Interviewer: A phenylalanine at the end of a helix, just past two glutamates, marks this site on bacterial dephospho-CoA kinase. The binder is a nanobody, numbered sequentially rather than by an antibody scheme.

The target is: MILIALTGGIGSGKSRAAAILEEFGAHSISADRLARETLERGEDGYNEVVAFFGDEILSEGQIDRQKLAKIVFNDAEALEKLESITHPLVRNKFISETRTLPENAVVVYEIPLLAESISRQKQLDFDHVIVLESNTELRIARLVERGMSAKDAQLRIATQHSDEQRKKIATHLINNEGTLEELMSELSAWWKTFISPDFAK

The starting design is: EVKLVESGGGLVQPGGSLRLSCAASGFTFSMYRMGWYRQTPGKQRDLVADINVFGEYLYGDSVKGRFTISRDNTKNTVYLQMNSLKPEDTAVYYCARRMYVDGEYYTYWGQGTQVTVSS

Predicted structure:
Amino acid sequence: MILIALTGGIGSGKSRAAAILEEFGAHSISADRLARETLERGEDGYNEVVAFFGDEILSEGQIDRQKLAKIVFNDAEALEKLESITHPLVRNKFISETRTLPENAVVVYEIPLLAESISRQKQLDFDHVIVLESNTELRIARLVERGMSAKDAQLRIATQHSDEQRKKIATHLINNEGTLEELMSELSAWWKTFISPDFAK
Amino acid sequence: EVKLVESGGGLVQPGGSLRLSCAASGFTFSMYRMGWYRQTPGKQRDLVADINVFGEYLYGDSVKGRFTISRDNTKNTVYLQMNSLKPEDTAVYYCARRMYVDGEYYTYWGQGTQVTVSS
Repeated sequence: MILIALTGGIGSGKSRAAAILEEFGAHSISADRLARETLERGEDGYNEVVAFFGDEILSEGQIDRQKLAKIVFNDAEALEKLESITHPLVRNKFISETRTLPENAVVVYEIPLLAESISRQKQLDFDHVIVLESNTELRIARLVERGMSAKDAQLRIATQHSDEQRKKIATHLINNEGTLEELMSELSAWWKTFISPDFAK
Repeated sequence: EVKLVESGGGLVQPGGSLRLSCAASGFTFSMYRMGWYRQTPGKQRDLVADINVFGEYLYGDSVKGRFTISRDNTKNTVYLQMNSLKPEDTAVYYCARRMYVDGEYYTYWGQGTQVTVSS
């Protein structure tokens, strides 16, 4: 099994890159999807998070992610507790999903905050780390096009680690500031170099 | 509208062969990864074989070496050649186009074709 981390700042085009790699034969897994699943009603993550933070984080019996985010935004101890609950559960869901795949599968793990959580991801041994980069102006434009306000986009970009911190973890750095065809071409060249020799073994 | 139509299923003896076909329409076929899945009663659909836009392929562990996936982009058709069939290969076989969009999977399925391996 080849394990690829796909990361970059918000608005860098990770989902588009993951969709391209899917068509090349990867199995893409979103860390954000797994995290949402841990917090669904009936999951252990829901019970533990509600037990610690109280019912005020609920809307209509479901964890309100905005209320929870507001609580942990300025409270490092609360964030640490939330992460201590969710990270093991997310890791277990990731491992469980990969076990359903053929032994020679190529897995792309889409992790928007890999640089921020690299020490907490120690048990995942990535063969490749693809980091997407885009300039801030373009990232804001993409987020606004998806329905986010420009103010919210700027705020979320500001709360993430810098491009320099992301570059330190990369095995391959991809600039996503051009056309879709340019991104497809660069990812295709990467796939042909690093994946195709061992694919379908 | 995306349509996937499987054909070529049937009854065959152990050790026999079948060739499944999936005719695709309603999308640009050559730009998408295509797959074959199978389902036995009471179980989930399992990956059988998968072919990417480059013609590279991935097989489920239980069919590797026995089954061959291929595609013909001029006919918008994906094939599954099944050789050395076993009773365990008895299932409904589905053609699929699976896409990953914004962290979620979306799958278009054909109607399925029955394969029965029985002596």

What kind of evidence do we have?

Designer: Every structure and binding effect here is a prediction, with no measurement behind it.

Interviewer: The binder's E56, in CDR2, hydrogen-bonds to target W191 and S196 and lies against F199. Should I worry that E56L might wreck binding?

Designer: Yes, binding is predicted to worsen. Leucine keeps the F199 contact but cannot make the hydrogen bonds, which probably explains the loss. A salt bridge from binder D102 to target R146 also disappears.

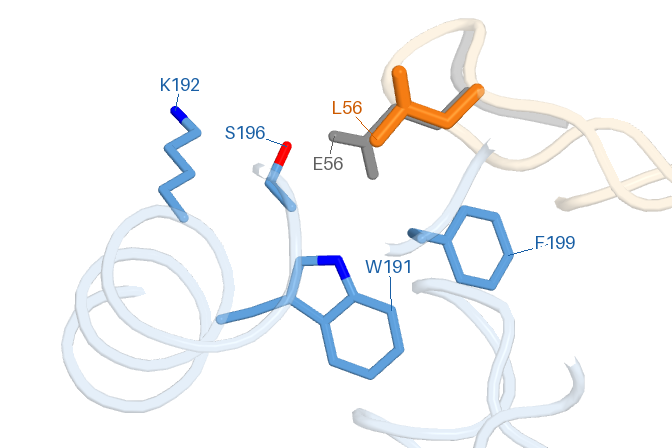
E56L, with the old side chain gray, the new one orange, and target W191, S196 and F199 blue. Only one of the repeated predictions is pictured each time, with dashes for its possible hydrogen bonds; only those that persist from model to model count as bonds in the text.

Interviewer: N52 in CDR2 touches target F24 and hydrogen-bonds to its backbone. Y100 in CDR3 rests on target A18, E22 and S28 and hydrogen-bonds to E110. Which way do N52L, E56D and Y100F together shift affinity?

Designer: Sharply downward, by prediction, and the mutant has no reliable placement on the target. Two side chains lose hydrogen-bonding groups and the other is shortened, so any of them could be responsible.

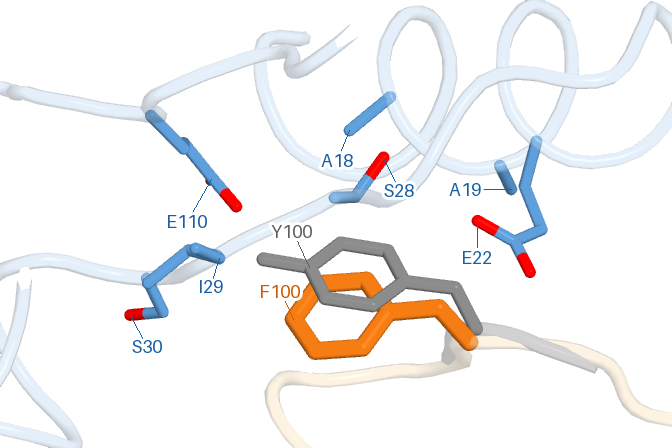
Y100F near target A18, E22, S28 and E110.

Interviewer: Is N52Y alone, at that contact with target F24, an improvement on the best design so far?

Designer: No, a large predicted step backward, with no dependable binding mode. Asparagine's small amide probably fits against the target backbone in a way that a bulky ring cannot.

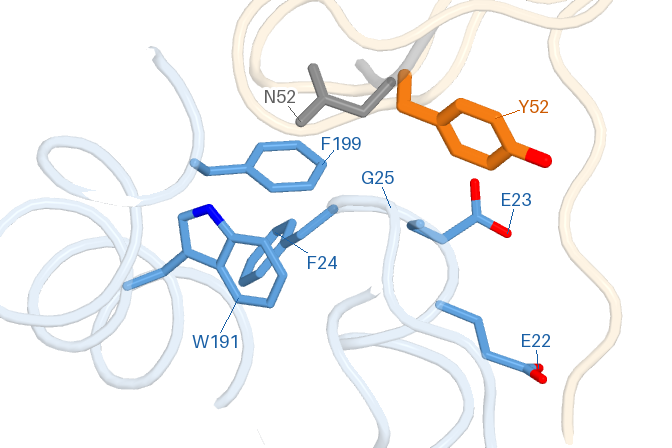
N52Y beside target E23, F24 and G25.

Interviewer: Y57 in CDR2 leans on target A200. Is Y57K cause for concern?

Designer: Yes, modelled binding is much worse, and the arrangement becomes uncertain. A flexible, charged lysine may replace the ring poorly, though such a modest contact hardly explains so large a drop.

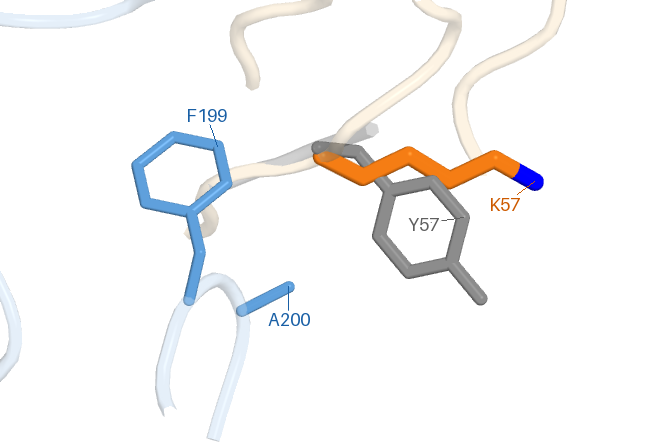
Y57K with target F199 and A200.

Interviewer: R98 in CDR3 forms a salt bridge with target E22 and a hydrogen bond with H27. Where does R98A send affinity?

Designer: It likely drops a long way, and no convincing complex emerges. Alanine has neither the reach nor the charge to pair with E22, a plausible reason.

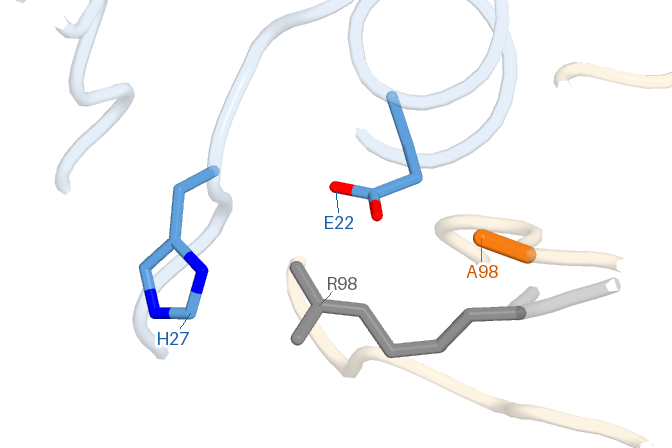
R98A facing target E22 and H27.

Interviewer: F54 in CDR2 nestles among target F24, W191 and K192. Does F54Q beat the best design so far?

Designer: No, it is predicted to fall far behind, without a settled position. Two aromatic rings and a lysine's hydrocarbon stem make a greasy patch that presumably suits phenylalanine better than a polar amide.

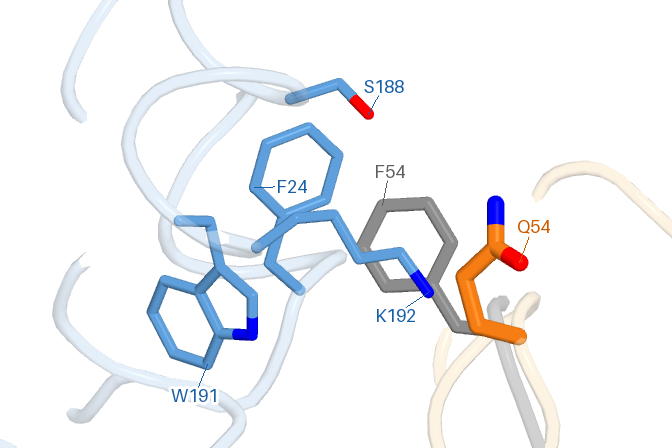
F54Q among target F24, W191 and K192.

Interviewer: Its neighbour V53 also touches target F24. Should I fear for binding with V53W?

Designer: Yes, it is expected to weaken greatly, and the new contacts cannot be trusted. Tryptophan may simply be too large for the space valine occupies.

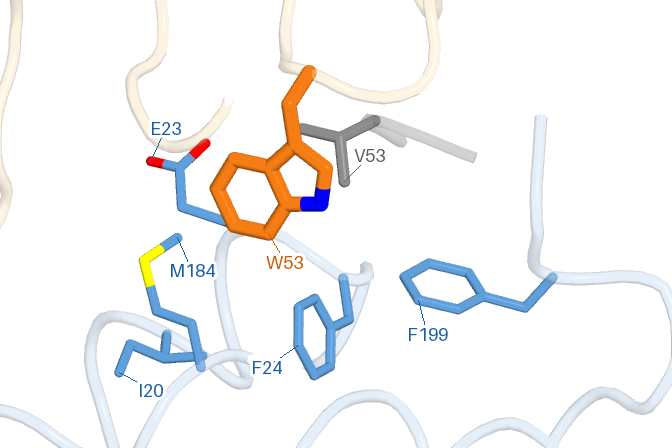
V53W near target I20, F24 and M184.

Interviewer: The binder's R33, in CDR1, salt-bridges to target E22 and hydrogen-bonds to the backbone of E22, G25 and A26. It also lies against E23 and G25, its own backbone bonding to E23. Which direction for R33Y?

Designer: Downward; affinity likely falls steeply, with no clear docking arrangement. A rigid aromatic ring may fit badly against this stretch of backbone.

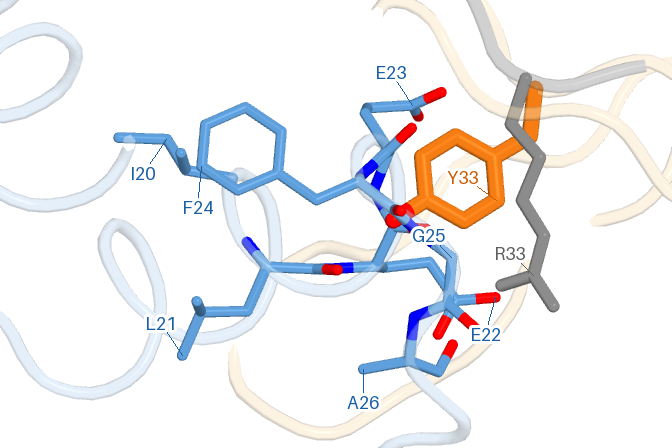
Binder R33Y beside target E22, E23, G25 and A26.

Interviewer: Back at binder E56, the partner of target W191 and S196, is E56S an improvement?

Designer: No, a major computed setback that leaves the binder's position unresolved. Serine is probably too short either to make glutamate's hydrogen bonds or to reach target F199, which leucine still touches.

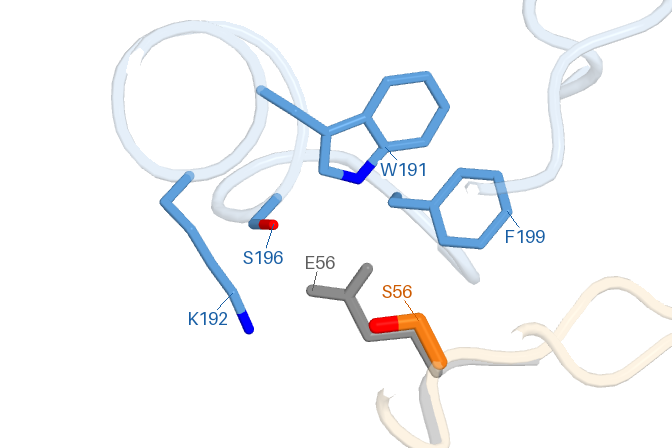
E56S with target W191, S196 and F199.

Interviewer: R33L replaces the binder arginine that bonds to target E22 and the nearby backbone. Should I be worried?

Designer: No, it is predicted to enhance binding, and this mutant becomes the best design so far. Leucine gives up the side-chain bonds but retains the backbone bond to target E23 and the contacts with E23 and G25. Elsewhere, binder D50 replaces R98 in hydrogen-bonding to target H27, binder D61 meets target P102, and the D102 salt bridge is lost. Given tyrosine's result, compact nonpolar packing seems to suit this spot.

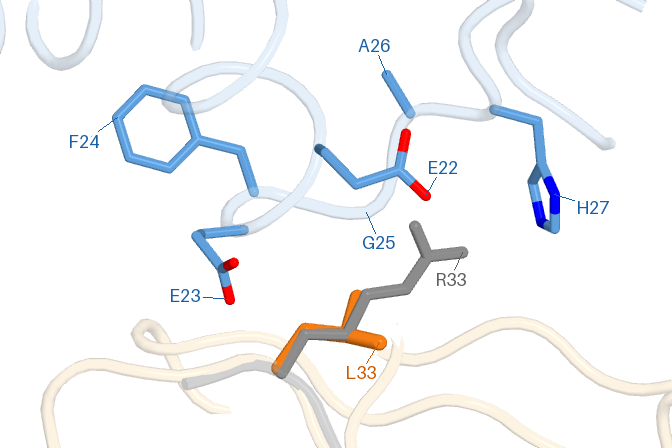
Binder R33L against target E22, E23 and G25.

Interviewer: With R33L carried forward, binder Y32 contacts target E23, Y59 grazes target P102, and G103 skims target S30, R33 and E110. How do Y32W, Y59R and G103Q move affinity?

Designer: Far downward in the prediction, with no credible bound arrangement. Added bulk or charge could be at fault, but the changes span all three loops and cannot be separated.

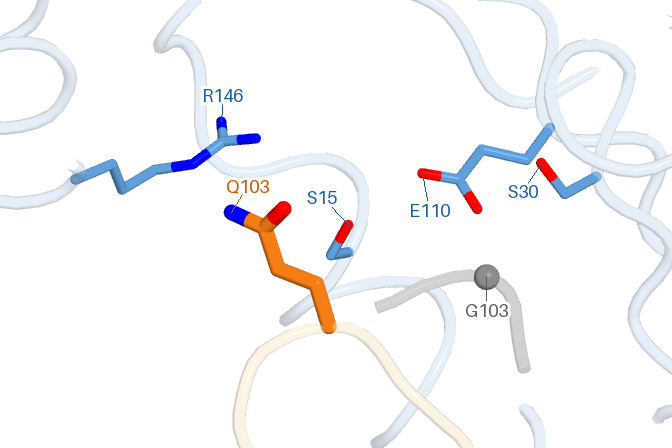
G103Q near target S15, S30, E110 and R146.

Interviewer: Binder E56 still bonds to target W191 and S196, R98 to E22, and Y100 to E110. Do E56W, R98S and Y100L improve on the best design so far?

Designer: No, predicted binding is far poorer and the geometry is uncertain. Removing those polar groups together is the likely cause, consistent with the earlier single changes at 56 and 98. The share due to Y100L is unknown.

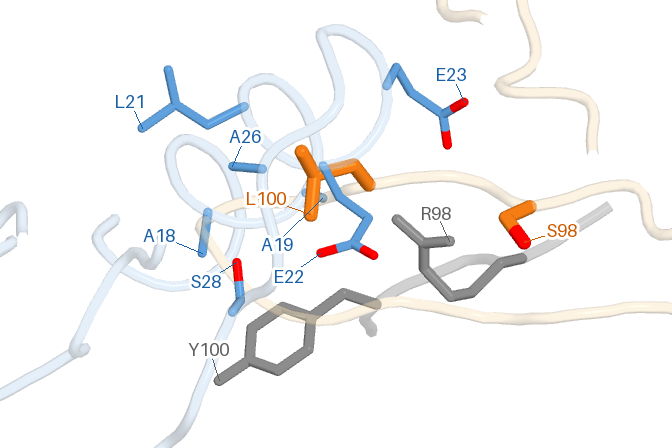
Y100L and R98S beside target A18, E22, A26 and S28.

Interviewer: Binder Y32 rests on target E23, Y57 on A200, and L58 on P102, N104, A105 and F199. Might Y32P, Y57A and L58F damage binding?

Designer: Yes, severely, according to the model. Proline only brushes E23, alanine leaves A200, and phenylalanine loses A105. Binder R97 gains a salt bridge to target E23, but framework L47 parts from target P102. Looser packing overall may be the reason, with no single change to blame.

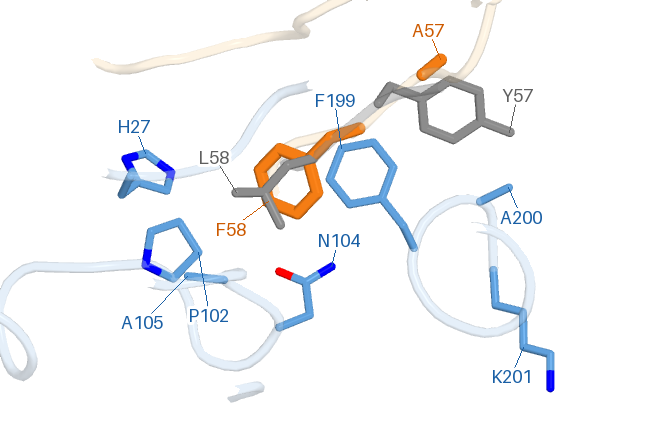
L58F and Y57A near target P102, N104, F199 and A200.

Interviewer: At that same CDR1 contact with target E23, which way does Y32H shift affinity?

Designer: Neither way; it is likely about unchanged, so the change is not kept. Histidine preserves the contact and adds a hydrogen bond to E23, perhaps worth little more than the bonds to water it replaces.

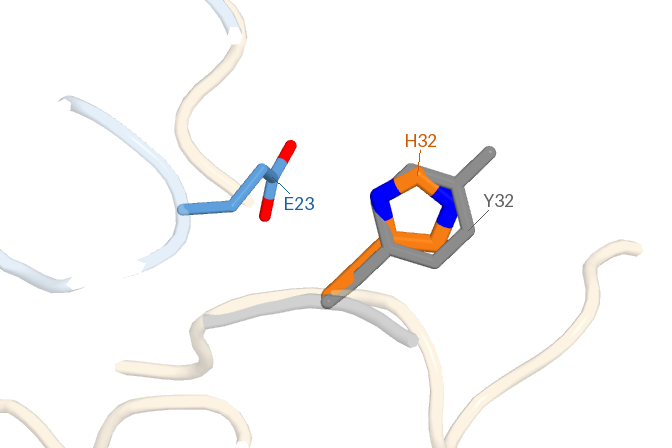
Y32H beside target E23.

Interviewer: G103 in CDR3 scarcely reaches target S30, R33 and E110. Is G103W a step forward?

Designer: No, a predicted step backward. Tryptophan settles against target K14, S15, S30 and E110, but binder D50, D61 and Y100 lose interactions with target H27, P102 and S30, respectively. The ring may gain its contacts by nudging the rest of the binder out of place.

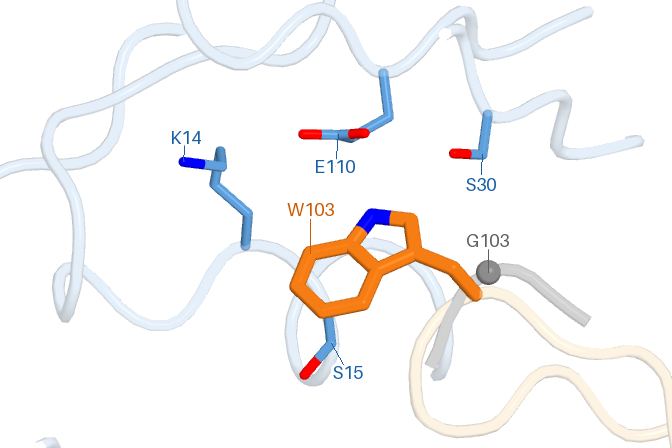
G103W among target K14, S15, S30 and E110.

Interviewer: Binder L33 touches target E23 and G25, D50 bonds to H27, and L58 covers the P102 loop and F199. Should L33Y, D50K and L58M worry me?

Designer: Yes, binding is computed to worsen greatly. Tyrosine hydrogen-bonds to target E22 but leaves G25, and lysine bonds to the G25 backbone instead of H27. Meanwhile binder M58, L47 and D61 all lack the earlier contact with target P102. Releasing that loop may be costly, and tyrosine at 33 also fares badly alone.

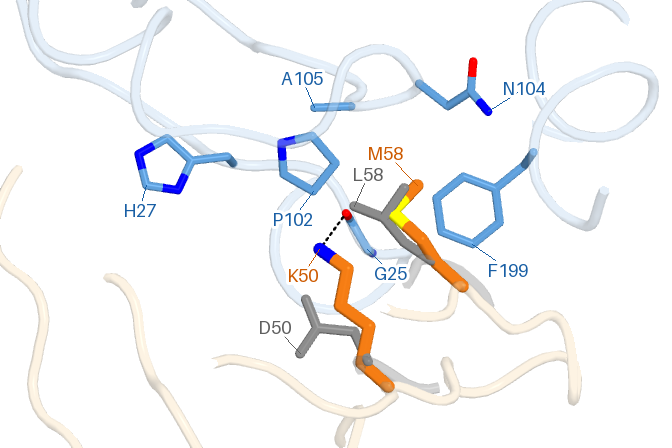
L58M and D50K with target G25, H27, P102 and F199.

Interviewer: Y105 in CDR3 lies against target E22 and S28, hydrogen-bonding to E22 and the S28 backbone. Where does Y105T take affinity?

Designer: Upward; it likely rises, and Y105T joins R33L in the best design so far. Threonine only grazes S28, but binder R98 now presses against target E22 and H27, and Y100 reaches target A19. Hydrogen bonds to target H27 and S30 are lost. The smaller residue may let its neighbours sit closer.

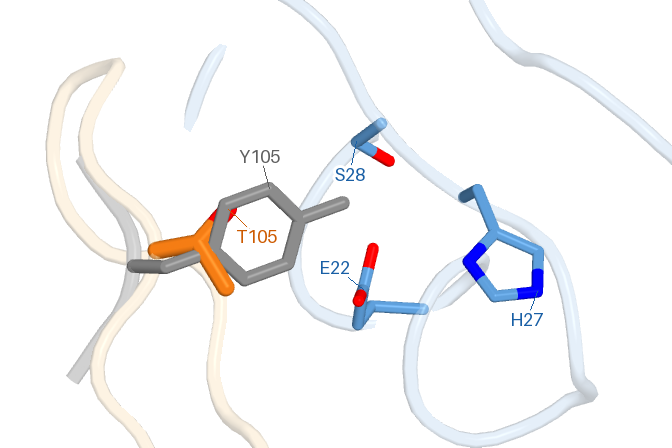
Y105T near target E22, H27 and S28.

Interviewer: Binder Y32 still touches target E23, while V101 and T107 in CDR3 make no consistent contact. Do Y32H, V101E and T107Y improve on the best design so far?

Designer: Yes, a predicted improvement, and all three are kept. Histidine hydrogen-bonds to E23, glutamate just brushes target S15, and Y107 still has no steady partner. The backbone of binder D102 gains a hydrogen bond to S15. Y32H alone is neutral in the earlier background, so the CDR3 changes may contribute, but the contacts do not settle the credit.

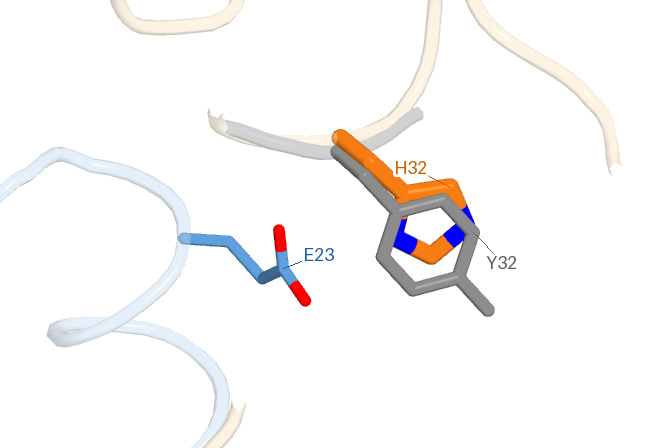
Y32H next to target E23.

Interviewer: Which design ranks highest overall?

Designer: The one carrying Y32H, R33L, V101E, Y105T and T107Y. It is predicted to bind far better than the start, with a confidently modelled interface.

Its sequence is: EVKLVESGGGLVQPGGSLRLSCAASGFTFSMHLMGWYRQTPGKQRDLVADINVFGEYLYGDSVKGRFTISRDNTKNTVYLQMNSLKPEDTAVYYCARRMYEDGETYYYWGQGTQVTVSS

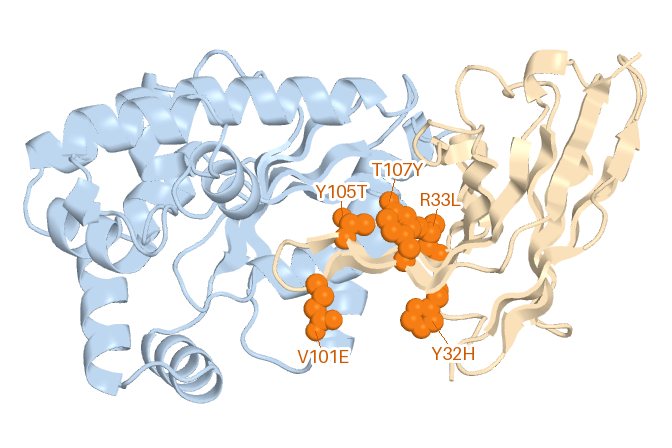
The final complex, with the target pale blue, the binder pale orange, and side chains that differ from the start as orange spheres.

Interviewer: So what does this target want from a binder?

Designer: The predictions favor a CDR2 fitted closely around target F24 and W191: a small amide at 52, a compact hydrophobe at 53, an aromatic ring at 54 and a glutamate at 56 long enough to reach its partners. They also favor keeping tyrosine at 57, while binder L47 and L58 cover target P102.

Around target E22 to G25, they prefer leucine at binder position 33, arginine at 98 for the salt bridge, and threonine over tyrosine at 105. Position 32 accepts histidine or tyrosine. Binder Y100 lies along the target helix, and D102 and E104 pair with target R146 and R36, though no mutant isolates their value.

They disfavor large rings at 33, 52, 53 and 103, a polar amide at 54, and short side chains at 56 or 98. Extra contacts at one position do not ensure better predicted binding, so judge each change by how the whole interface fits.